# Side-chain requirements for a nanobody against ClpS

The starting design is a nanobody (VHH) that sits against a largely helical surface of ClpS, the ATP-dependent Clp protease adapter protein of the Rhizobium/Agrobacterium group.

Target sequence: MPQKVIVGQPKVKTRPKLEQPRLYKVILTNDDYTPREFVTIVLKAVFRMSEETGNRVMMTAHRFGSAVVVVCTKDIAETKSTEANDLAKEAGFPLLFTIEPEE

Starting nanobody sequence: DVQLVESGGGLVQPGGSLRLSCAASGFIFSSAIMGWFRQAPGKEREFIGAIIIKTGTTYYEVSEKGRFTISRDNSKNTLYLQMNSLRPEDTAVYYCAAFARPPGQPSTAYWGQGTLVTVSS

Residues are numbered sequentially along each chain, without an antibody numbering scheme. All structures and all effects on binding are computed rather than measured.

In CDR3, F99 lies against the target's P35, E37, F38, I41 and F93, while A109 touches P35 and S107 meets the loop at G92 and F93. I33 of CDR1 contacts the target's F38 and L87, and A50, I52 and Y59 of CDR2 rest on I41, L87 and A45, respectively. The framework also takes part: F37 and W111 lie against the target's E37, F47 covers I41 and K44, and E61 forms a salt bridge with K44 while sitting near the like-charged E51.

## 1. F99V

As far as binding the target goes, F99V is predicted to be strongly detrimental. The phenylalanine in CDR3 spans the target's P35, E37, F38, I41 and F93, whereas the valine variant cannot be placed reliably on ClpS. A short, branched side chain probably leaves much of this mainly apolar patch uncovered. The starting sequence remains the working design.

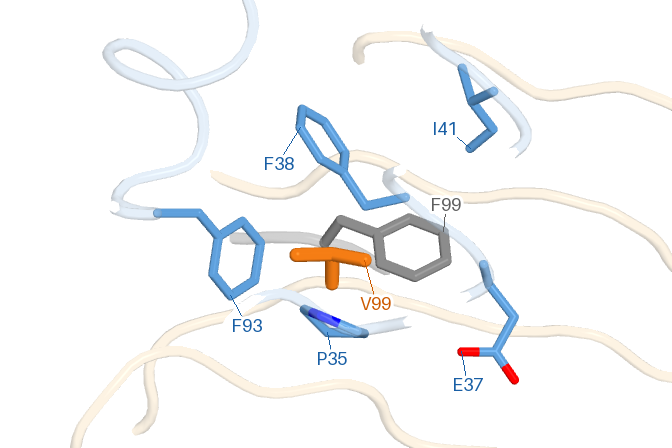
F99V beside the target's P35, E37, F38, I41 and F93, with the old side chain in gray, the new one in orange and target residues in blue. Here and below, any dashes link polar atoms that lie close in one sampled model; the text goes by what most predictions agree on, which may be fewer bonds.

## 2. Y59F/R101K

In simulations of the complex, the Y59F/R101K variant is predicted to bind less favorably than the working design. Beforehand, Y59 in CDR2 rests on the target's A45, and R101 in CDR3 grazes A91 and G92. The mutations remove a hydroxyl and exchange one cationic group for another, but with no dependable model of the variant, neither can be singled out. Both are set aside.

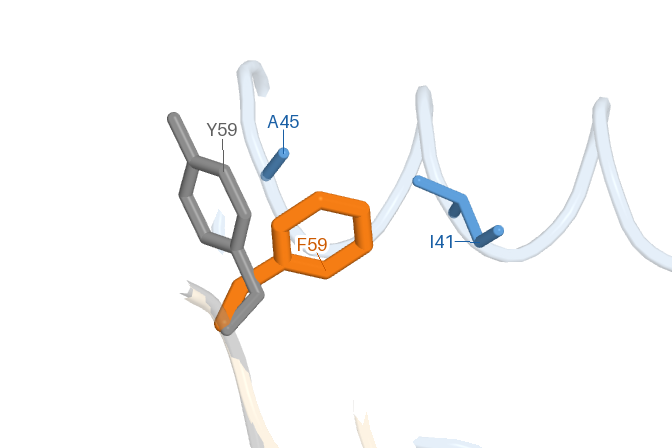
Y59F near the target's I41 and A45, with the variant superimposed on the earlier design's pose.

## 3. F99L

With F99L in place, predicted binding falls sharply. Leucine is larger than valine and also hydrophobic, yet it too gives no well-defined complex. The patch around the target's F38, I41 and F93 therefore seems to need more than apolar character, probably the breadth and flatness of an aromatic ring. F99 is retained.

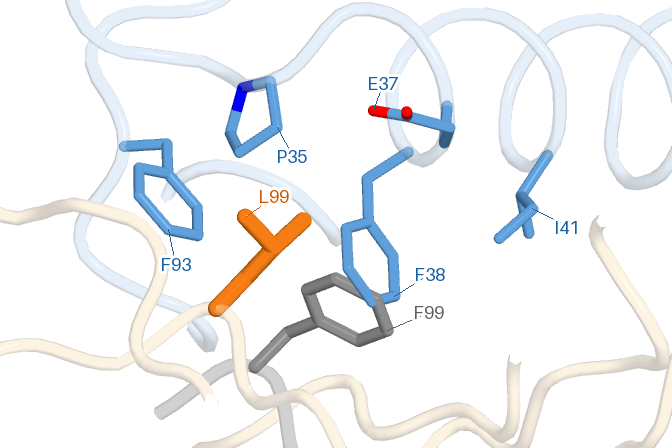
F99L among the target's P35, E37, F38, I41 and F93.

## 4. T108S

For binding to ClpS, T108S is computed to be beneficial. This CDR3 position only brushes the target's P35 and F93, with either side chain. The gains appear elsewhere: the binder's F37 now reaches the target's I41, and the binder's Y59 forms a hydrogen bond with the target's E83. Removing the threonine methyl group may let the loop relax and the nanobody settle more closely. T108S enters the working design.

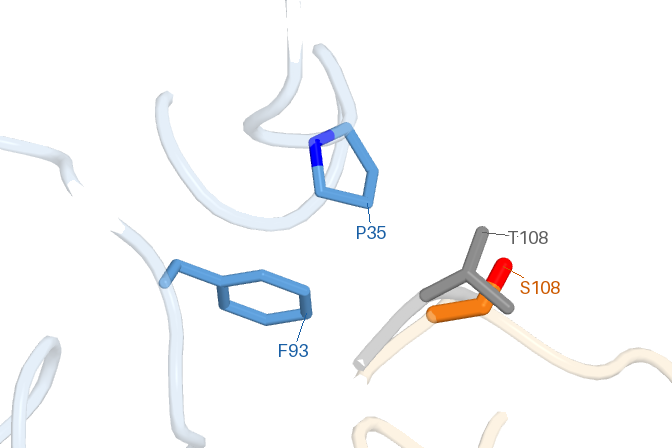
T108S next to the target's P35 and F93.

## 5. K54R/T57K

In the modelled complex, the K54R/T57K variant binds more favorably than the working design. In CDR2, K54 scarcely reaches the target's E90, and T57 has no lasting contact. Afterwards, R54 forms a salt bridge with E90, and K57 forms another with the target's E83. Positive side chains plausibly complement this acidic face of the helix, although the variant does not separate their contributions. Both mutations are carried forward.

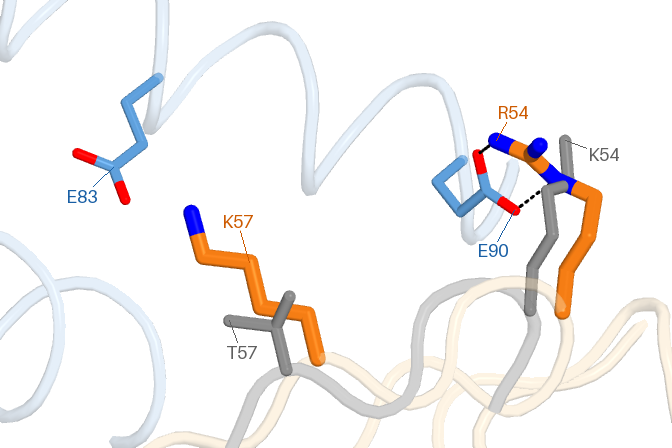
K54R/T57K with the target's E83 and E90.

## 6. S107W

Predicted binding drops steeply with S107W. In the working design, this CDR3 serine hydrogen-bonds to the backbone of the target's A91 and fits against G92 and F93. The tryptophan variant has no credible bound arrangement, which suggests that an indole ring is too bulky for so close an approach to the target's main chain. Serine stays.

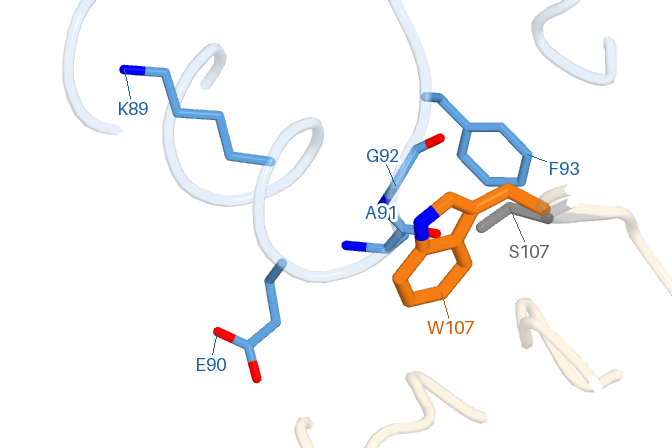
S107W beside the target's K89, E90, A91, G92 and F93, with the variant overlaid on the earlier design's pose.

## 7. R54Q

As far as modelled binding goes, R54Q is detrimental. The salt bridge from CDR2 to the target's E90 gives way to a glancing contact, and the binder's I52 also loses its hold on E90. Glutamine is polar but shorter and uncharged, so the result supports a role for arginine's charge and reach. R54 is kept.

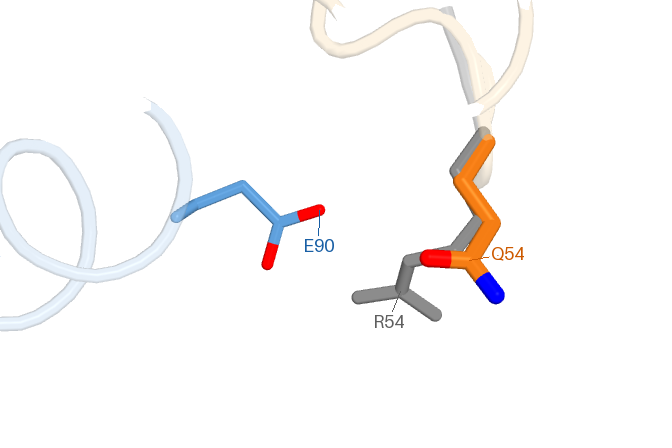
R54Q opposite the target's E90.

## 8. A109D

From simulations of the complex, the A109D variant is expected to bind far less favorably than the working design. The alanine in CDR3 rests on the target's P35, while the aspartate variant cannot be positioned with confidence. A carboxylate here would probably lose hydration against the proline ring, and might also be repelled by the target's nearby E37. The mutation is not adopted.

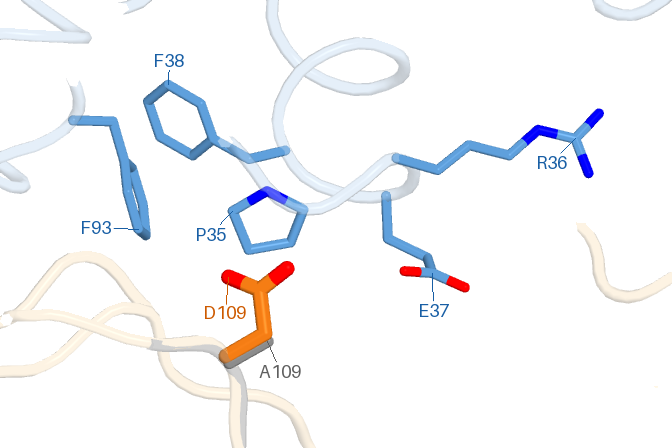
A109D near the target's P35, R36, E37, F38 and F93, with the variant placed on the earlier design's pose.

## 9. I52V

With I52V in place, computed binding rises. Isoleucine at this CDR2 position touches the target's L87 and E90, whereas valine, one carbon smaller, keeps only E90. The salt bridge between the binder's K57 and the target's E83 also disappears. These losses do not explain the improvement, but they show that a favorable prediction is possible without that bridge. I52V joins T108S and K54R/T57K in the working design.

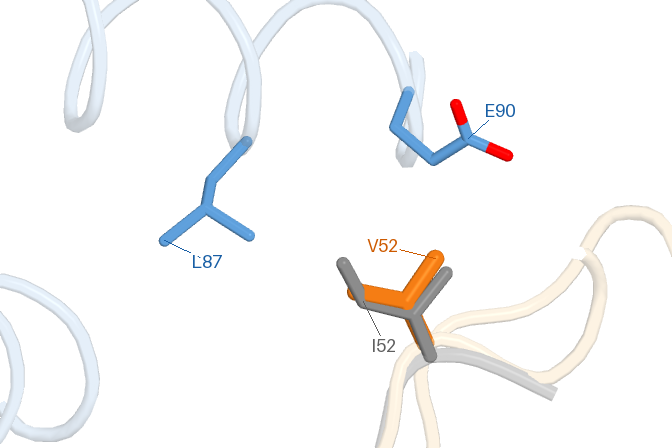
I52V alongside the target's L87 and E90.

## 10. Y59V

For binding the target, Y59V is expected to be highly detrimental. The CDR2 tyrosine lies across the target's A45 and L87 and hydrogen-bonds to E83, whereas valine reaches only K44 and A45. The binder's I33 also loses the target's E90 and A91, and its F37 loses I41. The binder's E61 comes near the like-charged E51 of ClpS, and a new hydrogen bond from S107 to the target's G92 backbone does not compensate. Tyrosine's length and hydroxyl appear to help seat the nanobody across both helices, and Y59 remains.

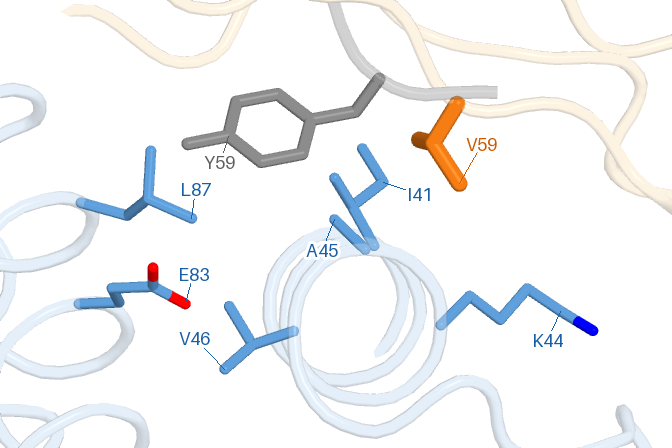
Y59V with the target's I41, K44, A45, V46, E83 and L87.

## 11. Y59T/S107T

In complex with the target, the Y59T/S107T variant is predicted to bind much less favorably than the working design. Y59T removes the ring that spans the target's A45, L87 and E83, while S107T adds a methyl group where CDR3 meets A91, G92 and F93. No trustworthy structure emerges. The result for Y59V suggests that losing tyrosine could suffice, so the effect of S107T is unresolved. Neither mutation is kept.

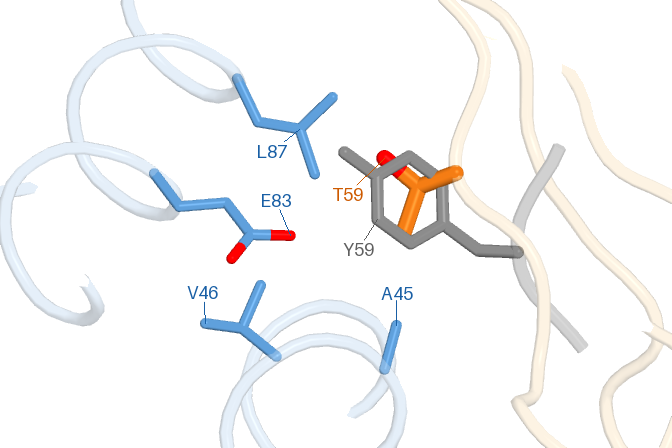
Y59T near the target's A45, V46, E83 and L87.

## 12. S31I/S107W

With S31I/S107W, modelled binding falls by a wide margin. S31 in CDR1 skims the target's E90, and isoleucine there makes no consistent contact. W107 gives up the serine's contacts with the target's A91, G92 and F93 and lies on I41, with the nanobody in a different pose. Tryptophan is the likelier cause, given its earlier effect alone, though S31I is not assessed separately. The working design is unchanged.

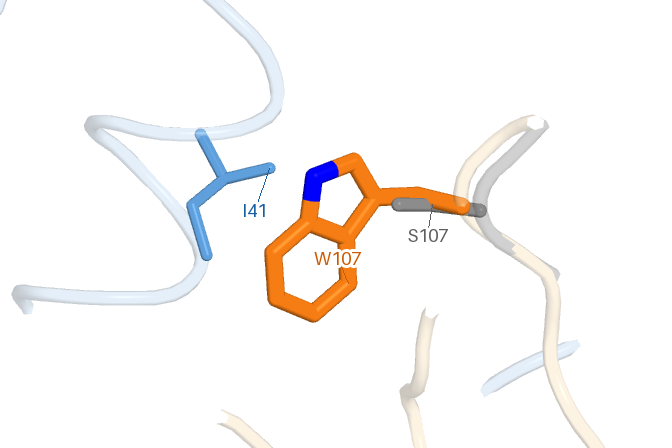
S107W and the target's I41, with the old binder superimposed on the new pose.

## 13. S31R

As far as predicted binding goes, S31R is essentially neutral. Like serine, arginine at this CDR1 position makes only marginal contact with the target's E90. The site appears peripheral, and an extra positive charge seems to offer little when it forms no salt bridge. The working design keeps S31.

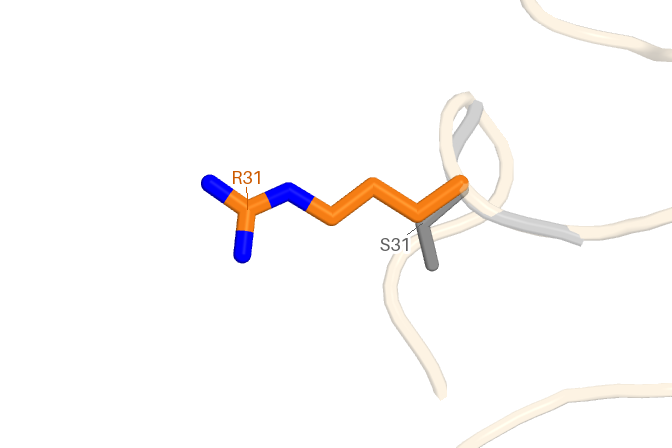
S31R, with no target residue close enough to be drawn.

## 14. S107W

In simulations of the complex, the S107W variant is computed to bind far less favorably than the working design, which now includes I52V. The hydrogen bond to the target's A91 backbone is lost, and the nanobody adopts another pose, with tryptophan against the target's I41. This displacement occurs without S31I, strengthening the inference that the original site cannot accommodate the ring. S107 is again retained.

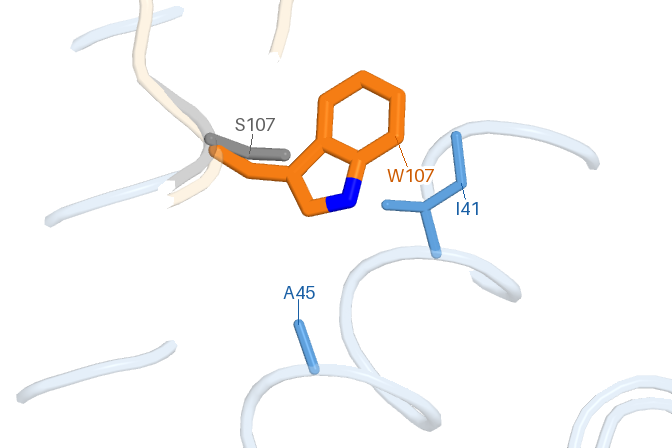
S107W near the target's I41 and A45, with the old binder overlaid on the new pose.

## 15. R54L/S107K

With R54L/S107K in place, computed binding declines sharply. Leucine cannot form the arginine's salt bridge with the target's E90 and finds no stable partner. K107 preserves the hydrogen bond to the target's A91 backbone and lies against A91 and F93, but the binder's Y59 loses its bond to the target's E83. The missing salt bridge probably contributes, as with R54Q, and the longer lysine may disturb the fit, but their shares are unknown. Both mutations are dropped.

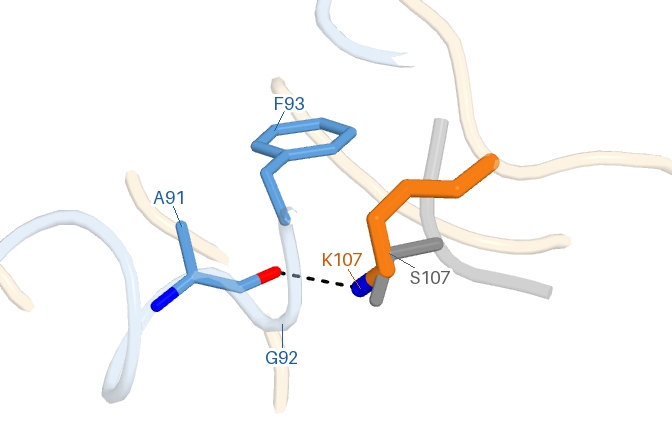
S107K beside the target's A91, G92 and F93.

## 16. I33L

For binding to ClpS, I33L is predicted to be detrimental. Isoleucine in CDR1 contacts the target's F38, L87, E90 and A91, whereas leucine touches F38 and I41. The binder's V52 loses the target's E90, and its framework residue E44 approaches the like-charged E51 of ClpS, although K57 regains its salt bridge with the target's E83. Since the two side chains are isomers, the position of the branch probably determines the fit. I33 stays.

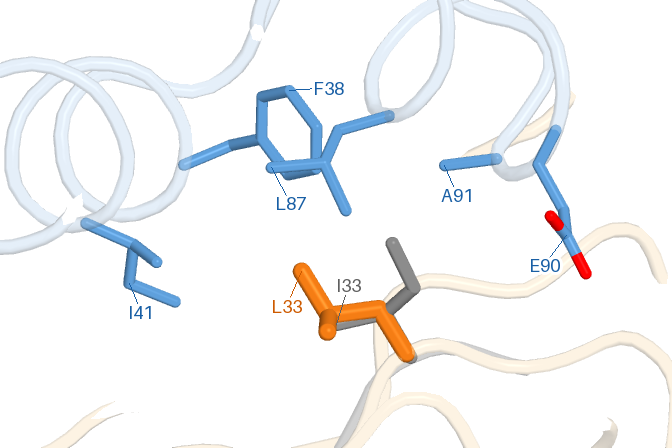
I33L among the target's F38, I41, L87, E90 and A91.

## The final design and what ClpS favors

The best design overall is I52V/K54R/T57K/T108S, which is predicted to bind far more favorably than the start and has a confidently modelled interface.

Final nanobody sequence: DVQLVESGGGLVQPGGSLRLSCAASGFIFSSAIMGWFRQAPGKEREFIGAIVIRTGKTYYEVSEKGRFTISRDNSKNTLYLQMNSLRPEDTAVYYCAAFARPPGQPSSAYWGQGTLVTVSS

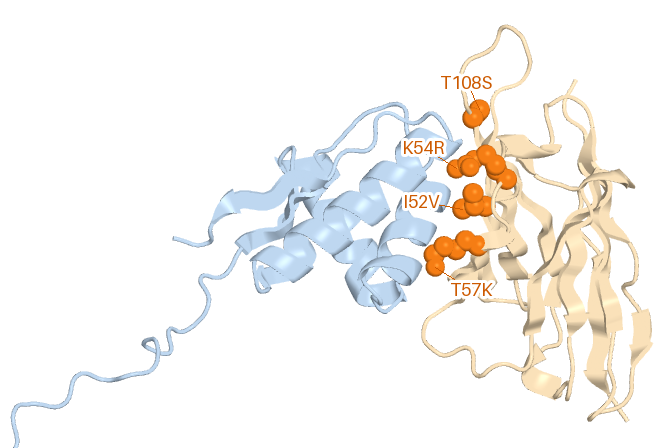
The whole final complex, with the target in pale blue, the binder in pale orange and the side chains that differ from the start as orange spheres.

The predictions favor a closely fitted hydrophobic core. The binder does best with phenylalanine at 99 over the target's F38, I41 and F93, isoleucine at 33 between F38 and L87, and tyrosine at 59 reaching from A45 to L87 and E83. The binder's F37, F47, A50 and W111 extend this surface, although their preferences are untested.

Around the core, the models favor arginine at 54 to pair with the target's E90. The case for lysine at 57 is less clear, because its salt bridge does not persist, and arginine at 31 adds nothing evident. Elsewhere, compact side chains are preferred: valine at 52, serine at 107 against the target's backbone, serine at 108, and alanine at 109 on the target's P35. The changes to avoid, on these predictions, are smaller non-aromatic residues at 59 or 99, altered branching at 33, loss of the charge at 54, a bulky ring at 107 and an acidic side chain at 109.